# Designing a minibinder against bacterial MutT

The target is bacterial MutT, a NUDIX-family 8-oxo-dGTP pyrophosphatase that hydrolyses an oxidized nucleotide before it can enter DNA.

Target sequence: MDVIERNVVRAVVLDQHDCVLLFHTRDPHYPELGTWWELPGGGIEPGETYREAVVRELAEETGIRITAEQVGTPSWRRRATFRYRGHRRINNEVVVLVRLPTAGPEVVGDSRVEFEDEDYFDHRWYPVAEVLASTEQFYPRQLPGLLGPFLAGEEIDEPYEEWS

Starting binder sequence: GYEKLMRKVRALRKVLDPRDLADLNYLVRRNNEARAAYQANPGDIEAQDFADIMHRKVMRAVVRLQRKEAAKRRARGEPPQ

The site centres on a target helix bearing Glu57, Glu60 and Glu61, with Glu45 in a nearby loop. One flanking region offers Tyr84, Arg85, His87 and Arg89, while a long loop presents Phe115 and Phe121 among acidic residues. The 81-residue binder meets this surface mainly with its second and third helices.

All structures are computed, and each reported effect reflects how a predicted interface is rated, not a measurement. Substitutions are always in the binder, and each design is compared with the template, the best design so far.

## Design 1: Arg30Lys, Lys57Leu, Pro80Met

Together, Arg30Lys, Lys57Leu and Pro80Met are expected to reduce affinity greatly. In the template, Arg30 on the second helix forms salt bridges with target Glu45 and Glu60, and Lys57 on the third with target Glu57 and Glu60. Pro80, in the tail, has no lasting contact. Leucine cannot pair with carboxylates, a plausible cause, but the variant cannot be placed reliably and the substitutions cannot be separated.

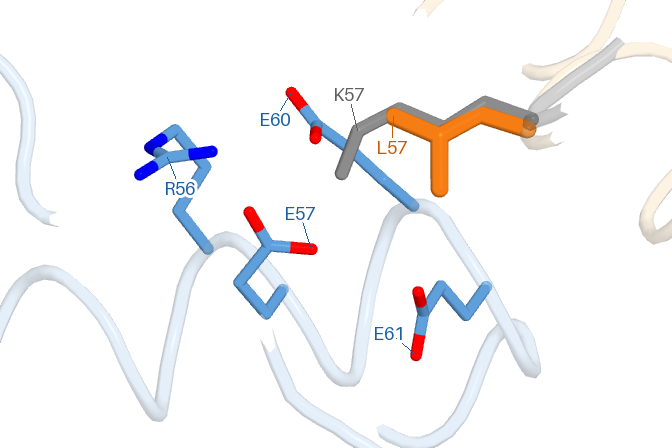
Lys57Leu on the template's pose, with the old side chain gray, the new one orange and target Arg56, Glu57, Glu60 and Glu61 blue. Dashes in these pictures mark polar contacts in a single prediction; the text counts only contacts that most of the models share.

## Design 2: Lys8Leu, Arg19Tyr

With Lys8Leu and Arg19Tyr, the modelled interface improves. On the first helix, Lys8 only grazes target Glu116, whereas leucine packs against target Phe115, a suitable hydrophobic partner. On the second, tyrosine removes a positive charge from beside target Arg65. The pose also shifts, adding contacts with target Ile4, Val107 and Gly109 while losing others, so credit is uncertain. This becomes the template.

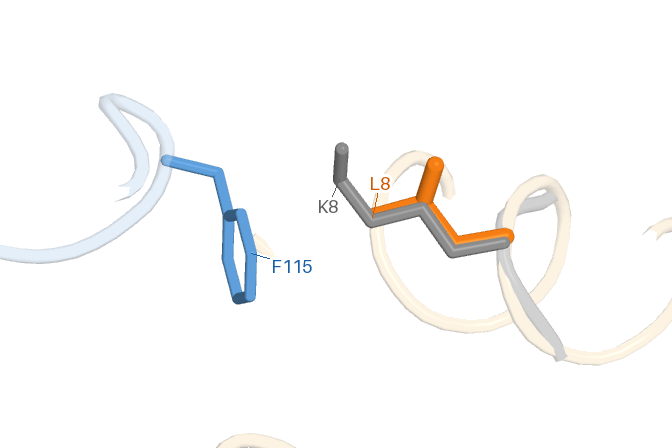
Lys8Leu beside target Phe115, with the old binder laid onto the new pose.

## Design 3: Arg30Lys, Ile45Glu, Asp49Pro

Arg30Lys, Ile45Glu and Asp49Pro are predicted to destabilize the complex severely. No dependable pose emerges. On the template's third helix, Ile45 rests against target Asp2, Ile4 and His87, and Asp49 pairs with target Arg89. Glutamate could repel target Asp2, proline could distort the helix, and lysine may not reproduce Arg30's bridges.

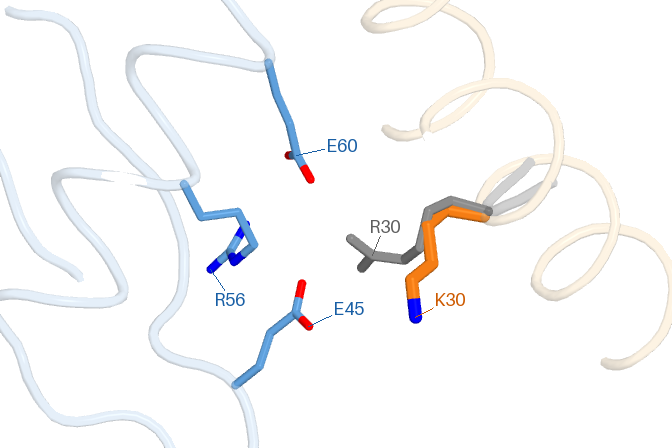
Arg30Lys on the template's pose, near target Glu45, Arg56 and Glu60.

## Design 4: Gly1Met, Gln48Arg, Met54Tyr

The predicted effect of Gly1Met, Gln48Arg and Met54Tyr is positive. On the third helix, Gln48 hardly reaches target Arg85, but the longer arginine hydrogen-bonds to that residue's backbone and to target His87, despite the nearby like charge. Met54 has no steady partner, whereas tyrosine hydrogen-bonds to target Glu45 and Glu60. The terminal Met1 merely brushes target Glu118. Either new polar contact site could explain the gain, and all three substitutions enter the template.

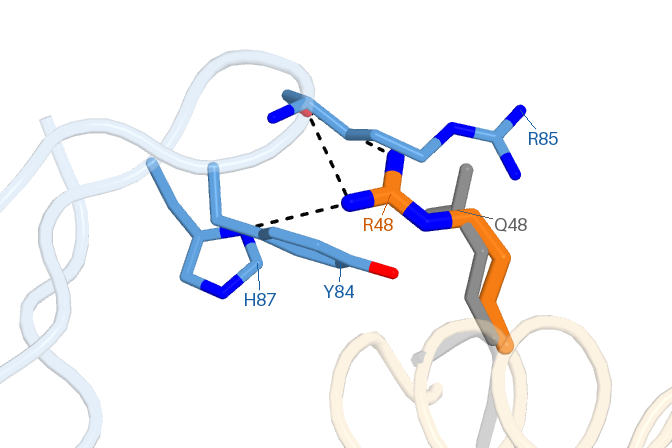
Gln48Arg with target Tyr84, Arg85 and His87.

## Design 5: Tyr19Arg, Val63Ala

Tyr19Arg with Val63Ala leaves predicted affinity about the same. Arginine replaces a tyrosine that has no steady contact, returning a positive charge near target Arg65. On the third helix, Val63 packs against target Phe115, while alanine meets target Val113 instead. Exchanging one hydrophobic contact for another may cost little. The template stays.

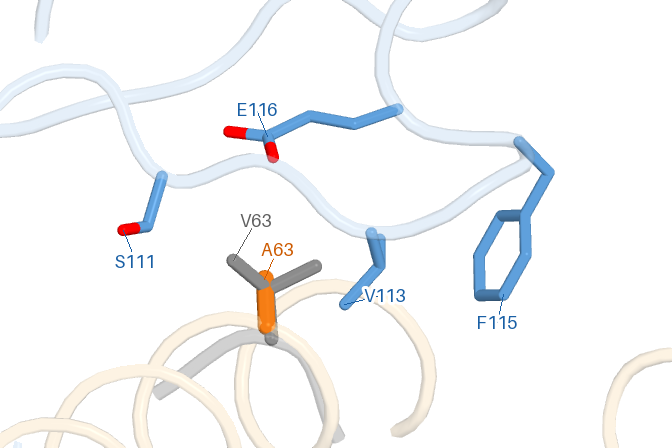
Val63Ala with target Ser111, Val113, Phe115 and Glu116.

## Design 6: Lys14Arg, Pro79Arg

After Lys14Arg and Pro79Arg, the modelled interface is essentially unchanged. Neither position, on the first helix and in the tail respectively, holds a target contact before or after, which probably explains the indifference. Neither substitution is kept.

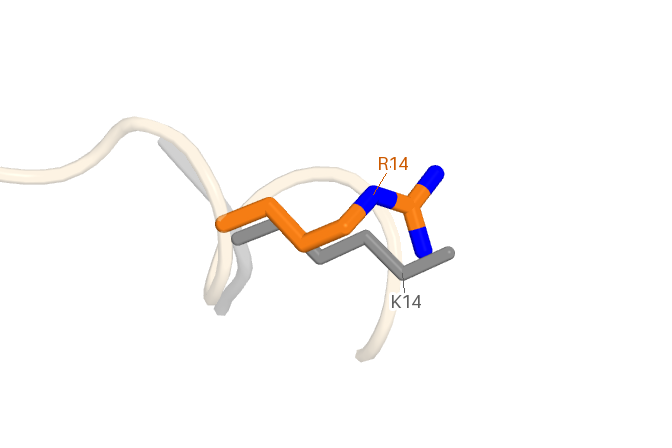
Lys14Arg, with no target residue close enough to draw.

## Design 7: Tyr19Arg, Ile53Asp

The design carrying Tyr19Arg and Ile53Asp is expected to be a stronger binder. Arg19 now hydrogen-bonds to the backbone of target Gly63. On the third helix, Asp53, like isoleucine before it, only skirts target Arg6 and Arg89, but its charge may complement them. Elsewhere, binder Phe50 gains packing on target Glu45, and binder Arg56 a hydrogen bond to target Tyr84. Tyr19Arg brought no gain in design 5, which hints at Asp53 without isolating it. Both join the template.

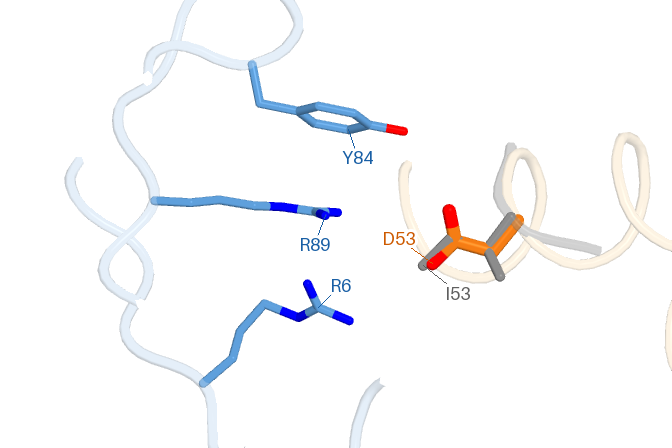
Ile53Asp near target Arg6, Tyr84 and Arg89.

## Design 8: Asp49Glu, Tyr54Phe, Lys57Met

Under Asp49Glu, Tyr54Phe and Lys57Met, the modelled interface deteriorates sharply. With no reliable pose, only the chemistry offers clues. Methionine lacks the charge that Lys57 offers target Glu57 and Glu60, phenylalanine lacks Tyr54's hydrogen-bonding hydroxyl, and glutamate lengthens the side chain facing target Arg89.

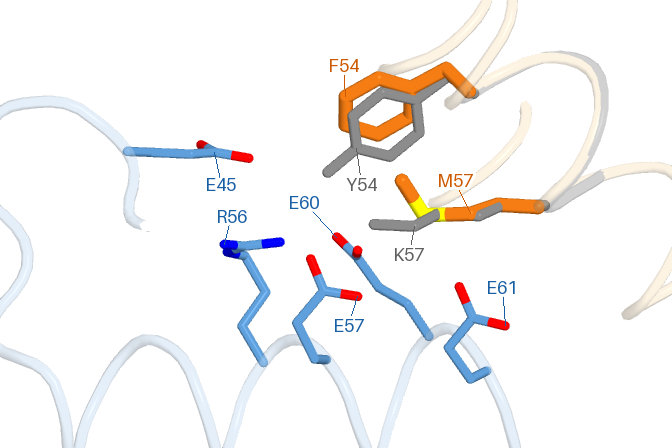
Lys57Met and Tyr54Phe on the template's pose, with target Glu45, Arg56, Glu57, Glu60 and Glu61.

## Design 9: Asp49Asn, Met59Tyr, Arg64Lys

Asp49Asn, Met59Tyr and Arg64Lys, all on the third helix, are expected to reduce affinity. Asparagine keeps the contacts with target Tyr84 and His87 but loses the salt bridge to target Arg89. Tyrosine retains target Phe115 and reaches Val113, giving up methionine's packing on Glu118 and Phe121. Lys64 hydrogen-bonds to the backbone of target Thr62, a residue that arginine packed against. The lost charge pair and altered packing are both plausible costs.

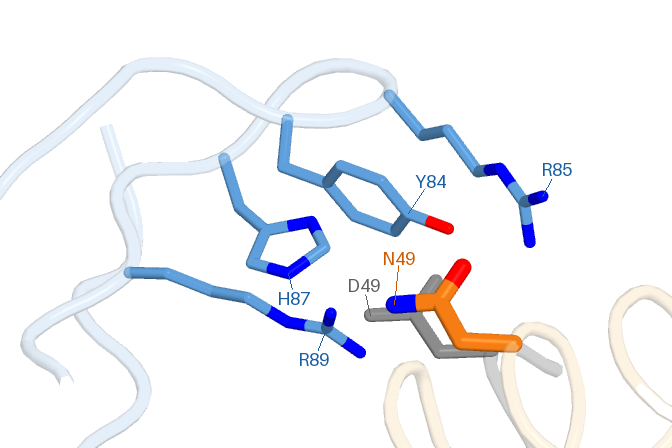
Asp49Asn with target Tyr84, Arg85, His87 and Arg89.

## Design 10: Tyr54His, Arg56Leu

For Tyr54His with Arg56Leu, the predicted effect is negative. The shorter histidine loses tyrosine's hold on target Glu45 and Glu60. Binder Arg56, on the third helix, bonds to target Tyr84 and Asp119, whereas the nonpolar leucine only grazes target Tyr120. Either loss may matter, as may the disappearance of binder Arg60's salt bridge to target Glu61.

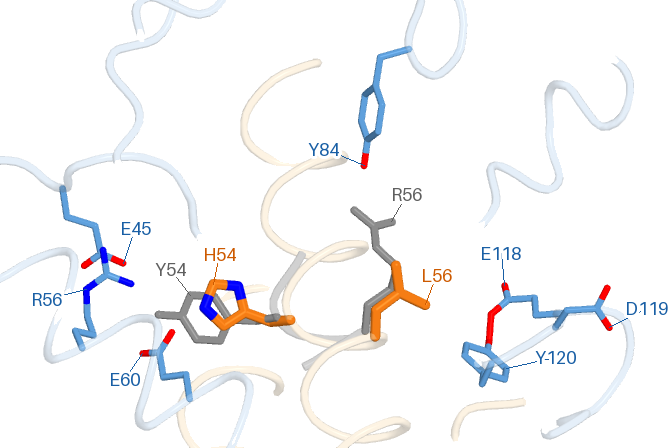
Arg56Leu and Tyr54His with target Glu45, Arg56, Glu60, Tyr84, Asp119 and Tyr120.

## Design 11: Ile45His, Lys57Asn

Combining Ile45His and Lys57Asn is expected to give a much weaker binder. Its placement is too uncertain to read contacts. Histidine puts a polar ring where Ile45 packs on target Asp2 and His87. Asparagine is short and neutral, so it probably cannot replace Lys57 among the target glutamates.

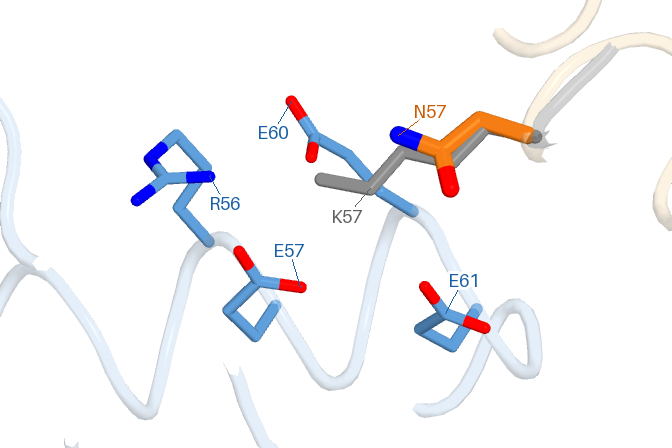
Lys57Asn on the template's pose, near target Arg56, Glu57, Glu60 and Glu61.

## Design 12: Tyr54His, Arg67Leu

Tyr54His and Arg67Leu are predicted to destabilize the complex. His54 again finds no steady partner. Late in the third helix, Arg67 pairs with target Asp122 and hydrogen-bonds to the backbone of target Ser111, while leucine makes only glancing contact with target Glu106, Val108 and Gly109. Histidine is shared with design 10, making it a suspect, although leucine may also suit this polar loop poorly.

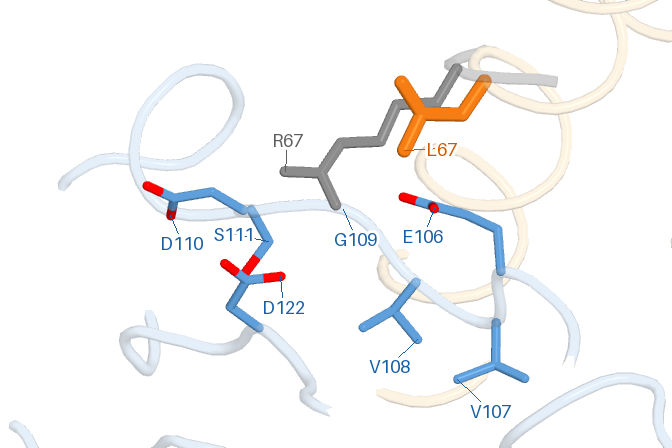
Arg67Leu beside target residues Glu106 to Ser111 and Asp122.

## Design 13: Leu8Lys, Tyr54Met

Leu8Lys and Tyr54Met have little net effect on predicted affinity. Lysine still packs on target Phe115 and adds a salt bridge to target Glu114, while methionine gives up Tyr54's contacts. The effects may cancel, or both positions may be permissive. Either way, lost hydrogen bonds at position 54 need not bring a net penalty. The template stays.

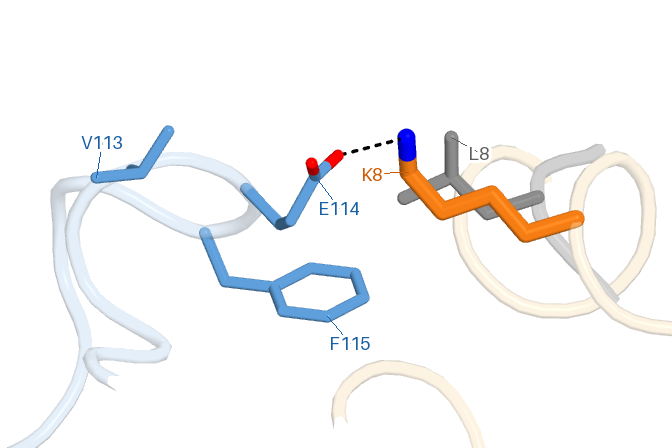
Leu8Lys with target Val113, Glu114 and Phe115.

## Design 14: Lys57His, Arg60Asp

The predicted effect of Lys57His and Arg60Asp is strongly negative. No convincing pose is found. In the template, Arg60 on the third helix pairs with target Glu61 and packs on target Phe121. Aspartate reverses that charge, and histidine is mostly neutral, so the pair probably leaves the target's acidic helix poorly compensated.

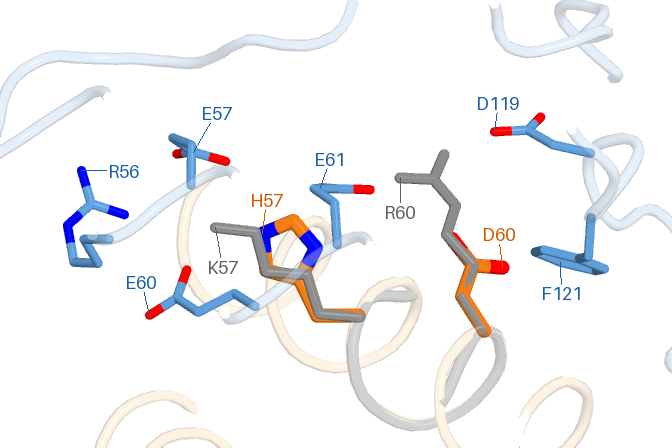
Lys57His and Arg60Asp on the template's pose, with target Arg56, Glu57, Glu60, Glu61, Asp119 and Phe121.

## Design 15: Arg60Val, Arg67Thr

With Arg60Val and Arg67Thr, the modelled interface holds roughly steady. The salt bridges to target Glu61 and Asp122 both vanish. Valine makes only faint contact, but threonine packs on target Gly109 and hydrogen-bonds to the backbone of target Asp110. These bridges therefore appear dispensable, or offset by the new contacts. The template is retained.

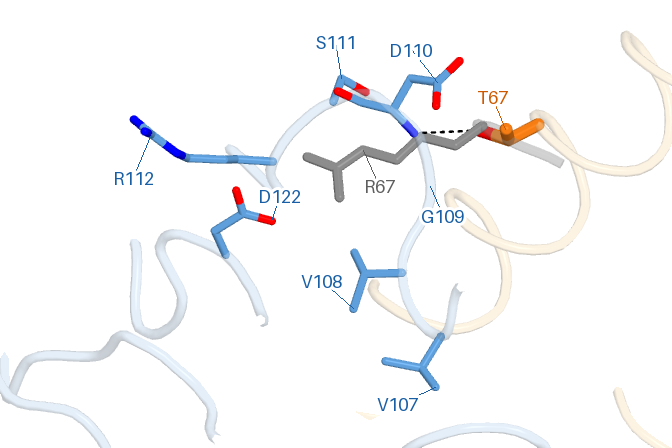
Arg67Thr beside target residues Val107 to Arg112 and Asp122.

## Design 16: Leu8Phe, Arg30Tyr, Arg60His

Leu8Phe, Arg30Tyr and Arg60His are expected to yield a weaker binder. Phe8 keeps the packing on target Phe115 and adds Glu114, and His60 keeps target Phe121 without the bridge to Glu61. Tyr30 loses arginine's bridges to target Glu45 and Glu60, and binder Phe50 and Tyr54 also release Glu45. Since design 15 tolerates losing Arg60, position 30 is the likelier cause.

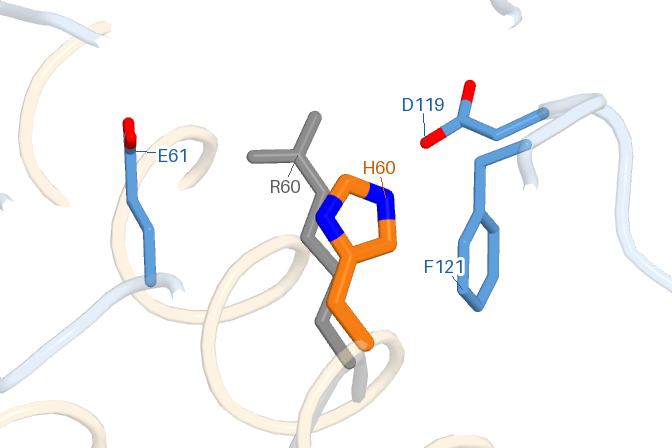
Arg60His with target Glu61, Asp119 and Phe121.

## Design 17: Ile45His, Arg60His, Arg67Ser

Ile45His, Arg60His and Arg67Ser leave the predicted stability of the complex about level. His45 makes looser contact than isoleucine, His60 trades the bridge to target Glu61 for a hydrogen bond to target Asp119, and Ser67 only brushes target Gly109 and Asp110. This tolerance points toward Lys57Asn as the problem in design 11, and away from Arg60His in design 16. The template stays.

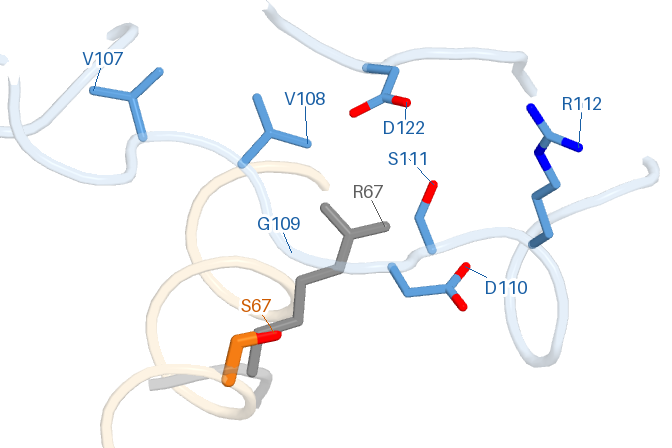
Arg67Ser beside target residues Val107 to Arg112 and Asp122.

## The best design

Design 7 is the best overall and is expected to be a much stronger binder than the start. It carries Gly1Met, Lys8Leu, Gln48Arg, Ile53Asp and Met54Tyr, with position 19 back at arginine.

Final binder sequence: MYEKLMRLVRALRKVLDPRDLADLNYLVRRNNEARAAYQANPGDIEARDFADDYHRKVMRAVVRLQRKEAAKRRARGEPPQ

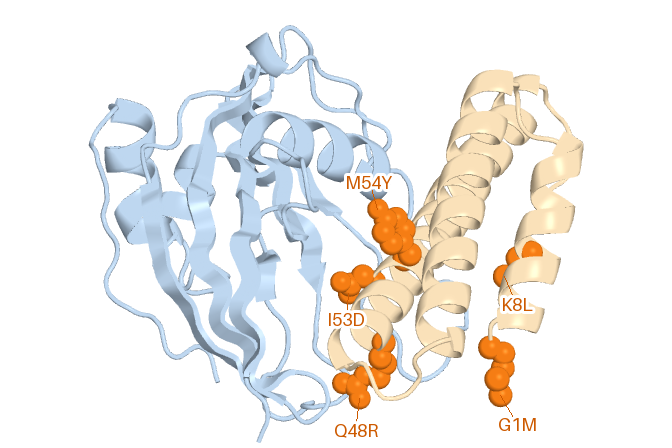
The final complex, with the target pale blue, the binder pale orange and side chains that differ from the start as orange spheres.

## What MutT wants from a binder

The predictions chiefly favor long, positive side chains facing target Glu45, Glu57 and Glu60, supplied by binder Lys57 and Arg30. Every design replacing either fares worse, drastically so for Lys57, although neither is ever changed alone.

Toward the target's basic flank, they favor acidic residues at binder positions 49 and 53 and a long hydrogen-bond donor at 48. Binder Met59 and a side chain with a long or branched aliphatic part at 8 cover target Phe115, while binder Arg56 reaches target Tyr84 and Asp119. Tyrosine suits binder position 54, though methionine is tolerated alongside Lys8.

Binder positions 60 and 67 accept several neutral residues, and 14 and 79 appear indifferent. The modelled results argue against removing the charge at 30, 49 or 57, and against combinations containing Pro49, His54 or Asp60.